# Nanobody variants against membrane-anchored ubiquitin-fold protein 2

The target was membrane-anchored ubiquitin-fold protein 2 from Poaceae, the grasses.

Target sequence: MASGGGGGGGMEAVEVRFRLDDGSDIGPSMHDQATTVTALKEFVLARWPQGKEIAPRTVNDVTIINAGQVLENNRTLAESRNLAAESPEGPITMHVVVRRSRPERRVKQPPKARPPERIGCGCTIL

Starting nanobody, numbered sequentially rather than by an antibody scheme: QVQLVESGGGLVQPGGSLRLSCAASGFTSDDYLMNWVRQPPGKGLEWVSGITPYGLFKTYADSVEGRFTIIRDNDKKMVYLQMTSLKTEDTAVYYCAREIYGGGPRDVSGLDVEGQGTQVTVSS

Modelled complex:
């Protein structure tokens, strides 16, 4: 039974700013370079600002672009960097494009005239 | 098609614990940010908690942080809300919901509340 050494790459966390198409930002924030693009997209979902006209619903609604390249979900942040294009100071700025998902039809909105379940309002339940 | 079935509610004394369950079907639930919302008696919906599709990030309303834990099991298409240290103010019908519109996280206006909910009553 071999116990392999953990020999990680020793790469330090990097600061990333996610710029939205309206010019606002999520972050900047520190991310380990082993972080997957999927995890970066989940970060964007979790930190999406309130009050925006459009918000992503799923990981697949989020596209991250760095230095002109669309990032692939299975790649790491390290694999997705373009060191030649990066500023020597300041965060890496990545651009976020949200796929405009067609809304579900509003016919299926939650019923407003009939509460889903009601207990105890002067009914037989006490 | 889309179904969200909540369960696990009940009557519990203050300080007690409950675990709510949400069974999702009719859509690829693994792809969505999933949420718990609640409707206290005579009030509108309020957001309680959210969890990202792969579960890497969890968020909570201030009123429940430290007491509630959201969990998902994508293999079983389930979302849970583990509630502890329950207070009378937690009395409500609880629903799970997915994000449909761009209201953003932590905002009930973009959530699709389709289930019947599950009643939680915290009372002496």
């Amino acid at each position: 039974m071999a116990s392999g050494g953990g020999g990680g790459g020793g790469m330090e966390a990097v600061e990333v700013r996610f710029r939205l198409d309206d010019g606002s930002d999520i972050g900047p924030s520190m991310h380990d370079q082993a972080t997957t693009v999927t995890a970066l997209k989940e970060f964007v979902l979790a930190r999406w600002p309130q009050g925006k006209e459009i918000a992503p619903r799923t990981v697949n609604d989020v596209t991250i672009i760095n230095a002109g390249q669309v990032l692939e979900n299975n790649r790491t942040l390290a694999e997705s960097r373009n060191l030649a294009a990066e500023s020597p100071e300041g965060p890496i700025t990545m651009h976020v494009v949200v796929r405009r998902s067609r809304p579900e039809r509003r016919v299926k909105q939650p019923p407003k005239a009939r509460p889903p379940e009601r207990i105890g309002c002067g009914c037989t339940i006490l | 098609q889309v179904q969200l079935v909540e369960s696990g509610g009940g009557l519990v004394q203050p300080g007690g614990s409950l675990r709510l369950s949400c069974a999702a079907s009719g859509f690829t639930s693994d792809d969505y940010l999933m949420n718990w919302v609640r409707q206290p008696p005579g009030k509108g919906l309020e957001w309680v908690s959210g969890i990202t599709p792969y579960g890497l990030f969890k968020t909570y309303a201030d009123s429940v942080e430290g007491r509630f834990t959201i969990i998902r099991d994508n293999d079983k298409k389930m979302v849970y809300l583990q509630m502890t240290s329950l207070k009378t103010e937690d009395t409500a019908v609880y629903y799970c919901a997915r994000e449909i519109y761009g209201g953003g996280p932590r905002d009930v206006s973009g959530l699709d509340v389709e289930g019947q909910g599950t009643q939680v009553t915290v009372s002496s």

All structures and binding outcomes here are computed predictions, with no measurements behind them.

## CDR2 and the target helix

In the model, P53L/L56N appeared to leave the binder far worse at binding than the starting design, which served as the template (the best design so far). Binder P53 had rested against target L45 and V59, and binder L56 against target A39 and E42. The variant could not be placed reliably, and neither substitution could be blamed alone.

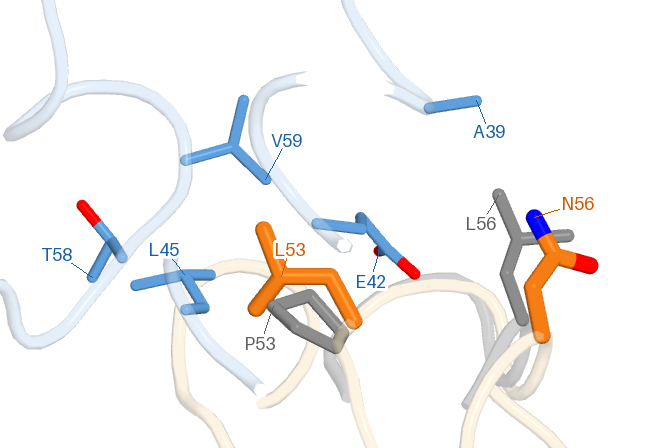
P53L/L56N overlaid on the earlier pose near target A39, E42, L45 and V59, with old side chains gray, new ones orange and target residues blue. Here and below, any dashes link polar atoms that lie close in one sampled model; the text goes by what most predictions agree on, which may be fewer bonds.

The binder bearing F57L was predicted to engage the target far less tightly than the template did. The ring of binder F57 had covered E42, F43 and A46 on a target helix. Leucine gave no dependable pose, suggesting that a smaller, branched hydrophobic group could not replace a broad aromatic face.

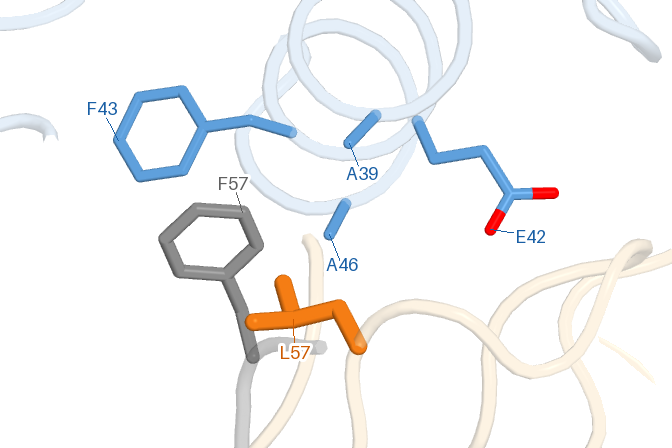
F57L beside target A39, E42, F43 and A46.

## CDR1, CDR3 and the target loops

D31V/R106P was computed to be strongly affinity-reducing. Binder D31 had touched target T58, while binder R106 had hydrogen-bonded to target Q50 and the backbone of target A46. Proline lacks arginine's hydrogen-bond donors, which may have mattered, but the variant's pose was uncertain and the two effects could not be separated.

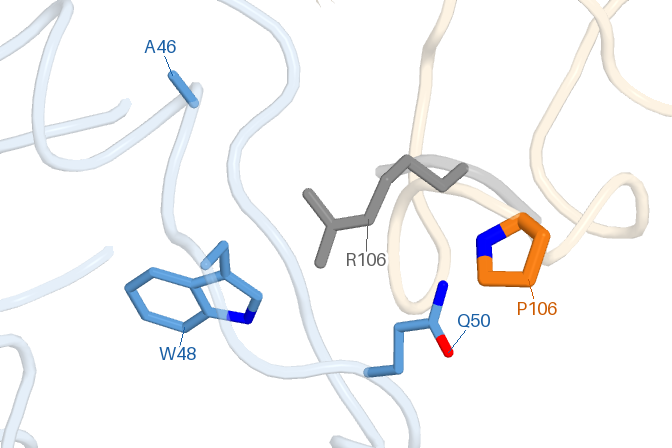
R106P overlaid on the earlier pose near target A46, W48 and Q50.

There was reason to expect that I100K made binding stronger. Binder I100 had placed a hydrocarbon against the acidic target E104. In a shifted pose, lysine kept that packing and added a salt bridge to it, along with a backbone hydrogen bond to target R57. The complementary charge plausibly helped, and this variant became the template.

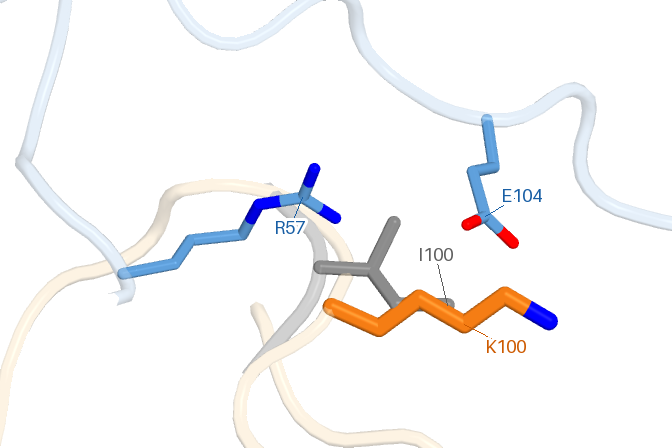
I100K with target R57 and E104.

## Around target E42

The modelled interaction of the T52Y variant lost much of the template's strength. Binder T52 had hydrogen-bonded to target E42 and fitted against target A46. Tyrosine also carries a hydroxyl, but at the far end of a ring that was probably too large for this spot. No convincing pose emerged.

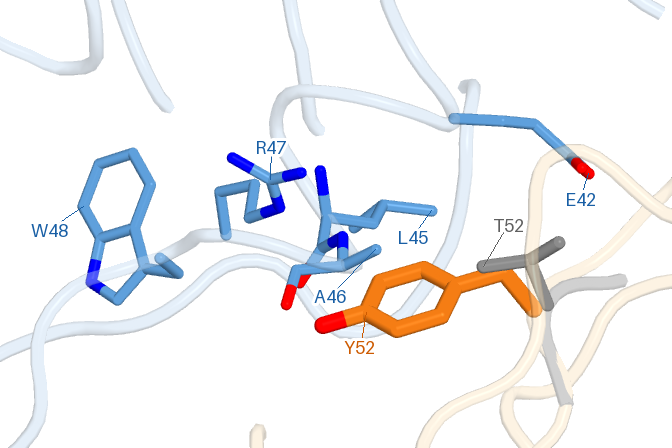
T52Y overlaid on the earlier pose near target E42, L45 and A46.

One would expect the Y54L/P105S variant to bind more tightly than the template. Binder L54 kept tyrosine's contacts with target E42 and V59 but not T38, while binder S105 gave up proline's packing on target W48 and only grazed target Q50.

As the pose shifted, binder D31, G103 and G104 gained backbone hydrogen bonds to target R57, P56 and L45, respectively. Binder E99 lost its packing against target R57, and binder R106 its bond to target Q50. Removing proline may have let CDR3 settle against the target backbone, though neither substitution was tested alone. Both joined I100K in the template.

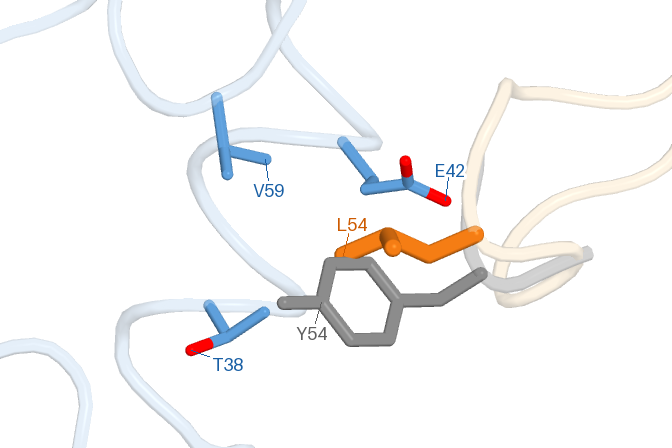
Y54L beside target T38, E42 and V59.

## Contacts along CDR3 and CDR2

K100I/S105G appeared, in the model, to make the nanobody a worse binder. In the template's new pose, binder K100 only brushed target R57 and R106. Isoleucine lay against target E104 and R105 instead, and binder G105 lost serine's light touch on target Q50. Binder R106 gained a hydrogen bond to the backbone of target W48, so the contacts did not readily explain the decline.

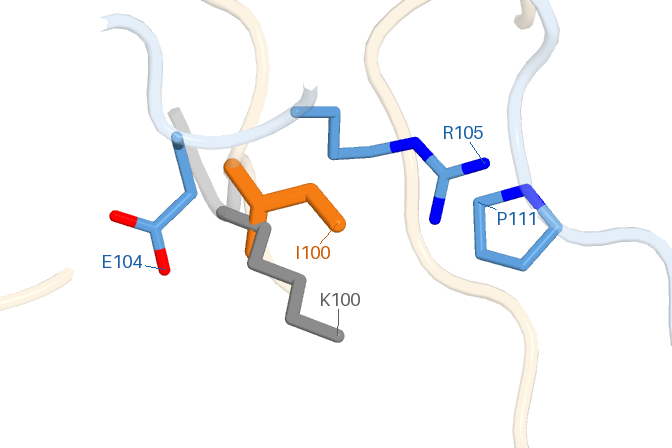
K100I near target E104, R105 and P111, with the old binder overlaid on the new pose.

With L56H/G102W, the binder was predicted to hold the target far less tightly. Binder H56 added a hydrogen bond to target E42 but lost leucine's contact with target T38. Binder W102 leaned on target A55, where glycine had skimmed target A55, P56 and R57. The pose moved, and binder D31 lost its bond to target R57. Either the polar histidine or the bulky tryptophan could have been responsible.

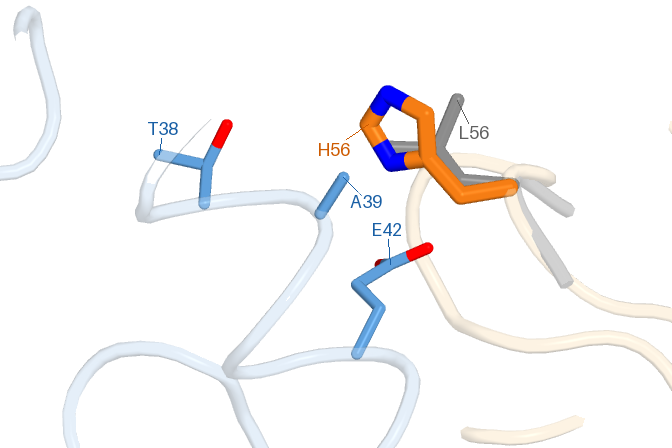
L56H beside target T38, A39 and E42.

The prediction for T52H was a large drop in affinity. Like tyrosine, histidine left no reliable pose in place of threonine's close fit against target E42 and A46. Both results suggested that this position had little room for a ring.

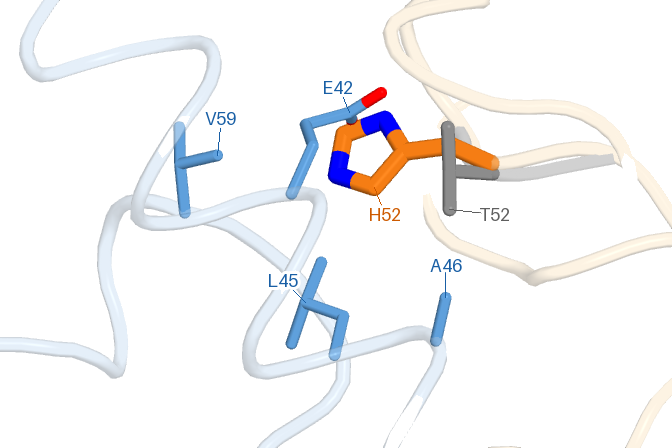
T52H overlaid on the earlier pose near target E42, L45, A46 and V59.

R106D was expected to make binding far weaker. Binder R106 sat near the like-charged target R47, so an acid might have seemed attractive. However, aspartate is too short to match arginine's reach and cannot donate its hydrogen bond to the backbone of target A46. That loss was a plausible cause, although the variant's placement was unresolved.

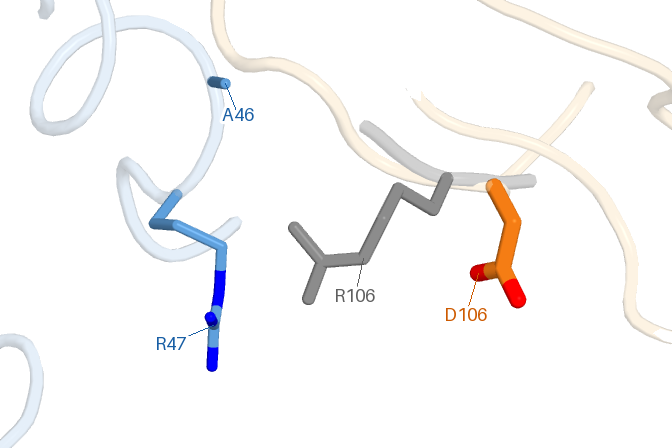
R106D overlaid on the earlier pose near target A46 and R47.

The computed interaction of the K100Q variant lost strength against the template. Glutamine kept a faint contact with target R57 but not target R106, and binder D31 lost its backbone bond to target R57 as the pose shifted. Since neutral isoleucine had also trailed lysine, positive charge may have helped here even without a steady salt bridge.

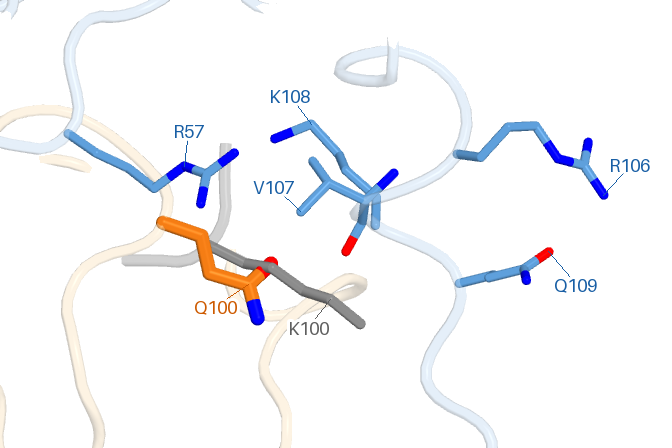
K100Q with target R57 and R106 through Q109.

One would expect the P53H variant to bind far more weakly than the template. Binder P53 had nestled against target L45, and histidine produced no trustworthy pose. As in the earlier variant containing P53L, a larger residue may have crowded the helix or loosened a turn shaped by proline.

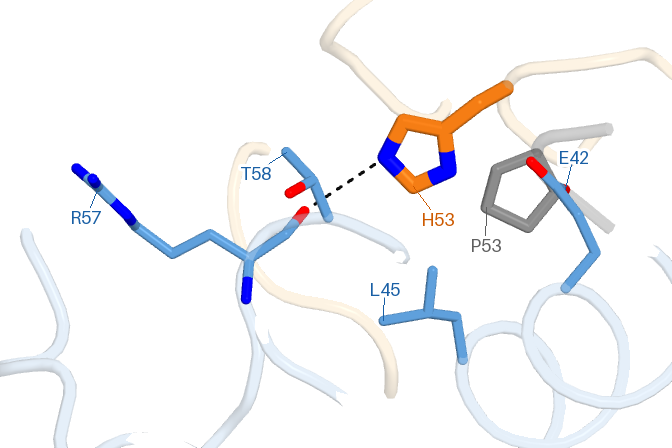
P53H near target E42, L45, R57 and T58.

## CDR1 and the far end of CDR2

In the model, D31P left the binder worse at binding. Binder D31 had packed against target T58 and made a backbone hydrogen bond to target R57, whereas proline scarcely reached either. The shifted pose brought binder D30 to target T58 and N60, and binder L33 to target R57, but broke the backbone bonds of binder G103 and G104. Proline's constrained backbone may have suited this loop poorly.

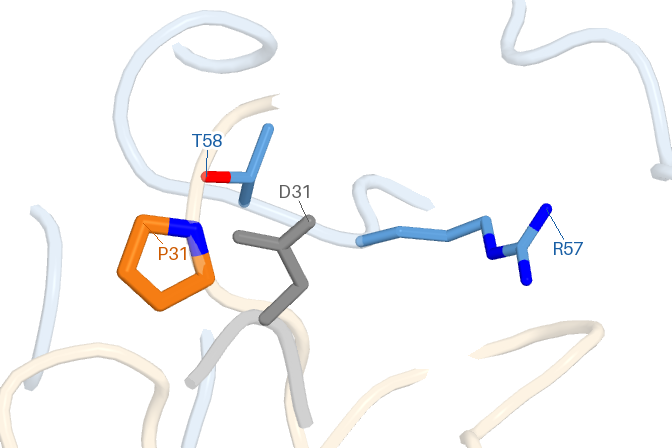
D31P beside target R57 and T58.

The binder carrying D31Q/F57H was predicted to engage the target far less tightly. It replaced both the aspartate beside target R57 and T58 and the phenyl ring on target F43 and A46, and no clear pose resulted. Histidine's smaller, more polar ring may have covered the helix badly, but its effect was not isolated.

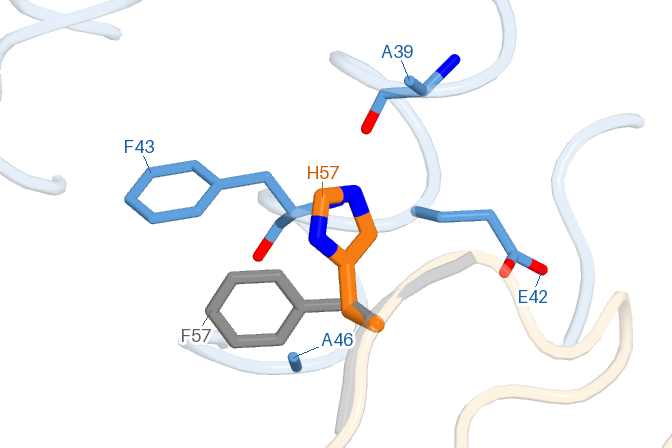
F57H overlaid on the earlier pose near target A39, E42, F43 and A46.

F57Y was computed to be affinity-enhancing. Binder F57 had contacted target F43 and A46; after a pose shift, tyrosine lay across target A39, E42 and F43. Its hydroxyl made no identified hydrogen bond, so a better seating of the ring was the likelier explanation. F57Y was carried into the template.

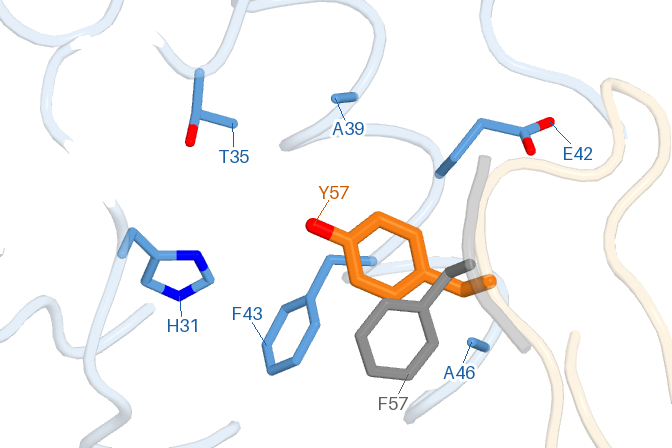
F57Y with target H31, T35, A39, E42, F43 and A46.

Y32E was expected to leave binding about the same. Glutamate kept tyrosine's packing against target R57 but came near the like-charged target E104. Binder D30 and L33 gained contacts, while binder Y57 lost target A39 and binder G103 and G104 lost their backbone bonds. These changes may have roughly cancelled, and the template kept Y32.

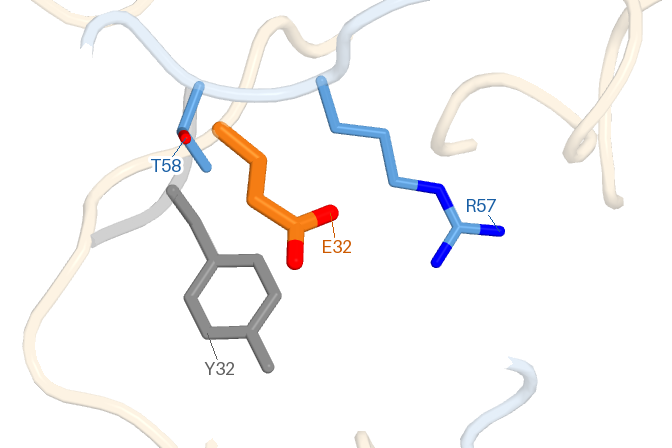
Y32E beside target R57 and T58.

The predicted interaction of the L56Q variant fell far below the template's in strength. Glutamine retained leucine's packing on target A39 and E42 and the backbone bond to the latter, but lost target T38 as the pose moved. That modest change hardly explained so large a drop, though every variant with a polar residue here had fared badly.

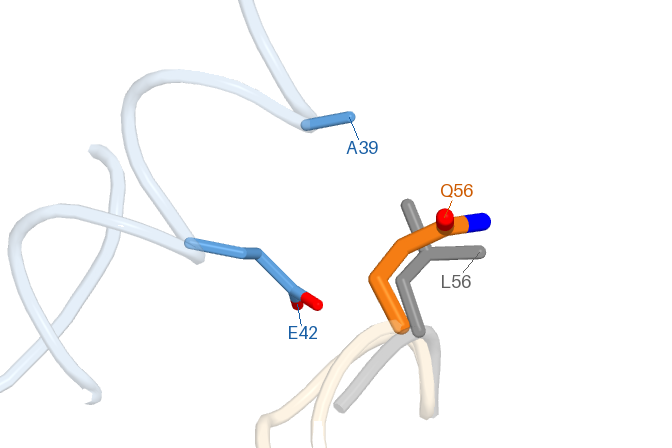
L56Q near target A39 and E42, with the old binder overlaid on the new pose.

## The whole interface

The best design carried Y54L/F57Y/I100K/P105S. It had a confidently modelled interface and was predicted to bind far better than the start.

Final sequence: QVQLVESGGGLVQPGGSLRLSCAASGFTSDDYLMNWVRQPPGKGLEWVSGITPLGLYKTYADSVEGRFTIIRDNDKKMVYLQMTSLKTEDTAVYYCAREKYGGGSRDVSGLDVEGQGTQVTVSS

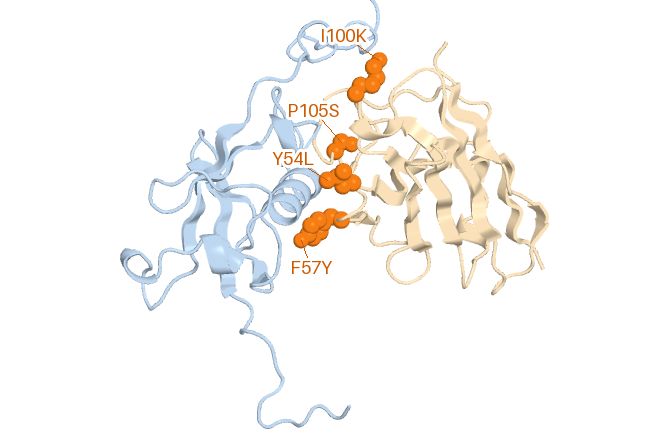
The final complex, with the target pale blue, the binder pale orange and side chains that differ from the start as orange spheres.

The predictions favored a closely fitted CDR2 on the helix around target E42, which hydrogen-bonded to binder T52 and the backbone of binder residues 54 to 56. On the binder, that meant a small hydrogen-bonding threonine at 52, proline at 53, hydrophobic leucine at 56 and a six-membered aromatic ring at 57, preferably tyrosine. Leucine at 54 and serine at 105 were favored as a pair.

In the binder's other loops, the predictions preferred lysine at 100, arginine at 106 and aspartate at 31, while glycines 103 and 104 bonded to the target backbone and position 32 tolerated glutamate. They argued against bulky side chains at 52 or 53, polar ones at 56, leucine at 57, proline at 31, a neutral residue at 100 and an acid at 106.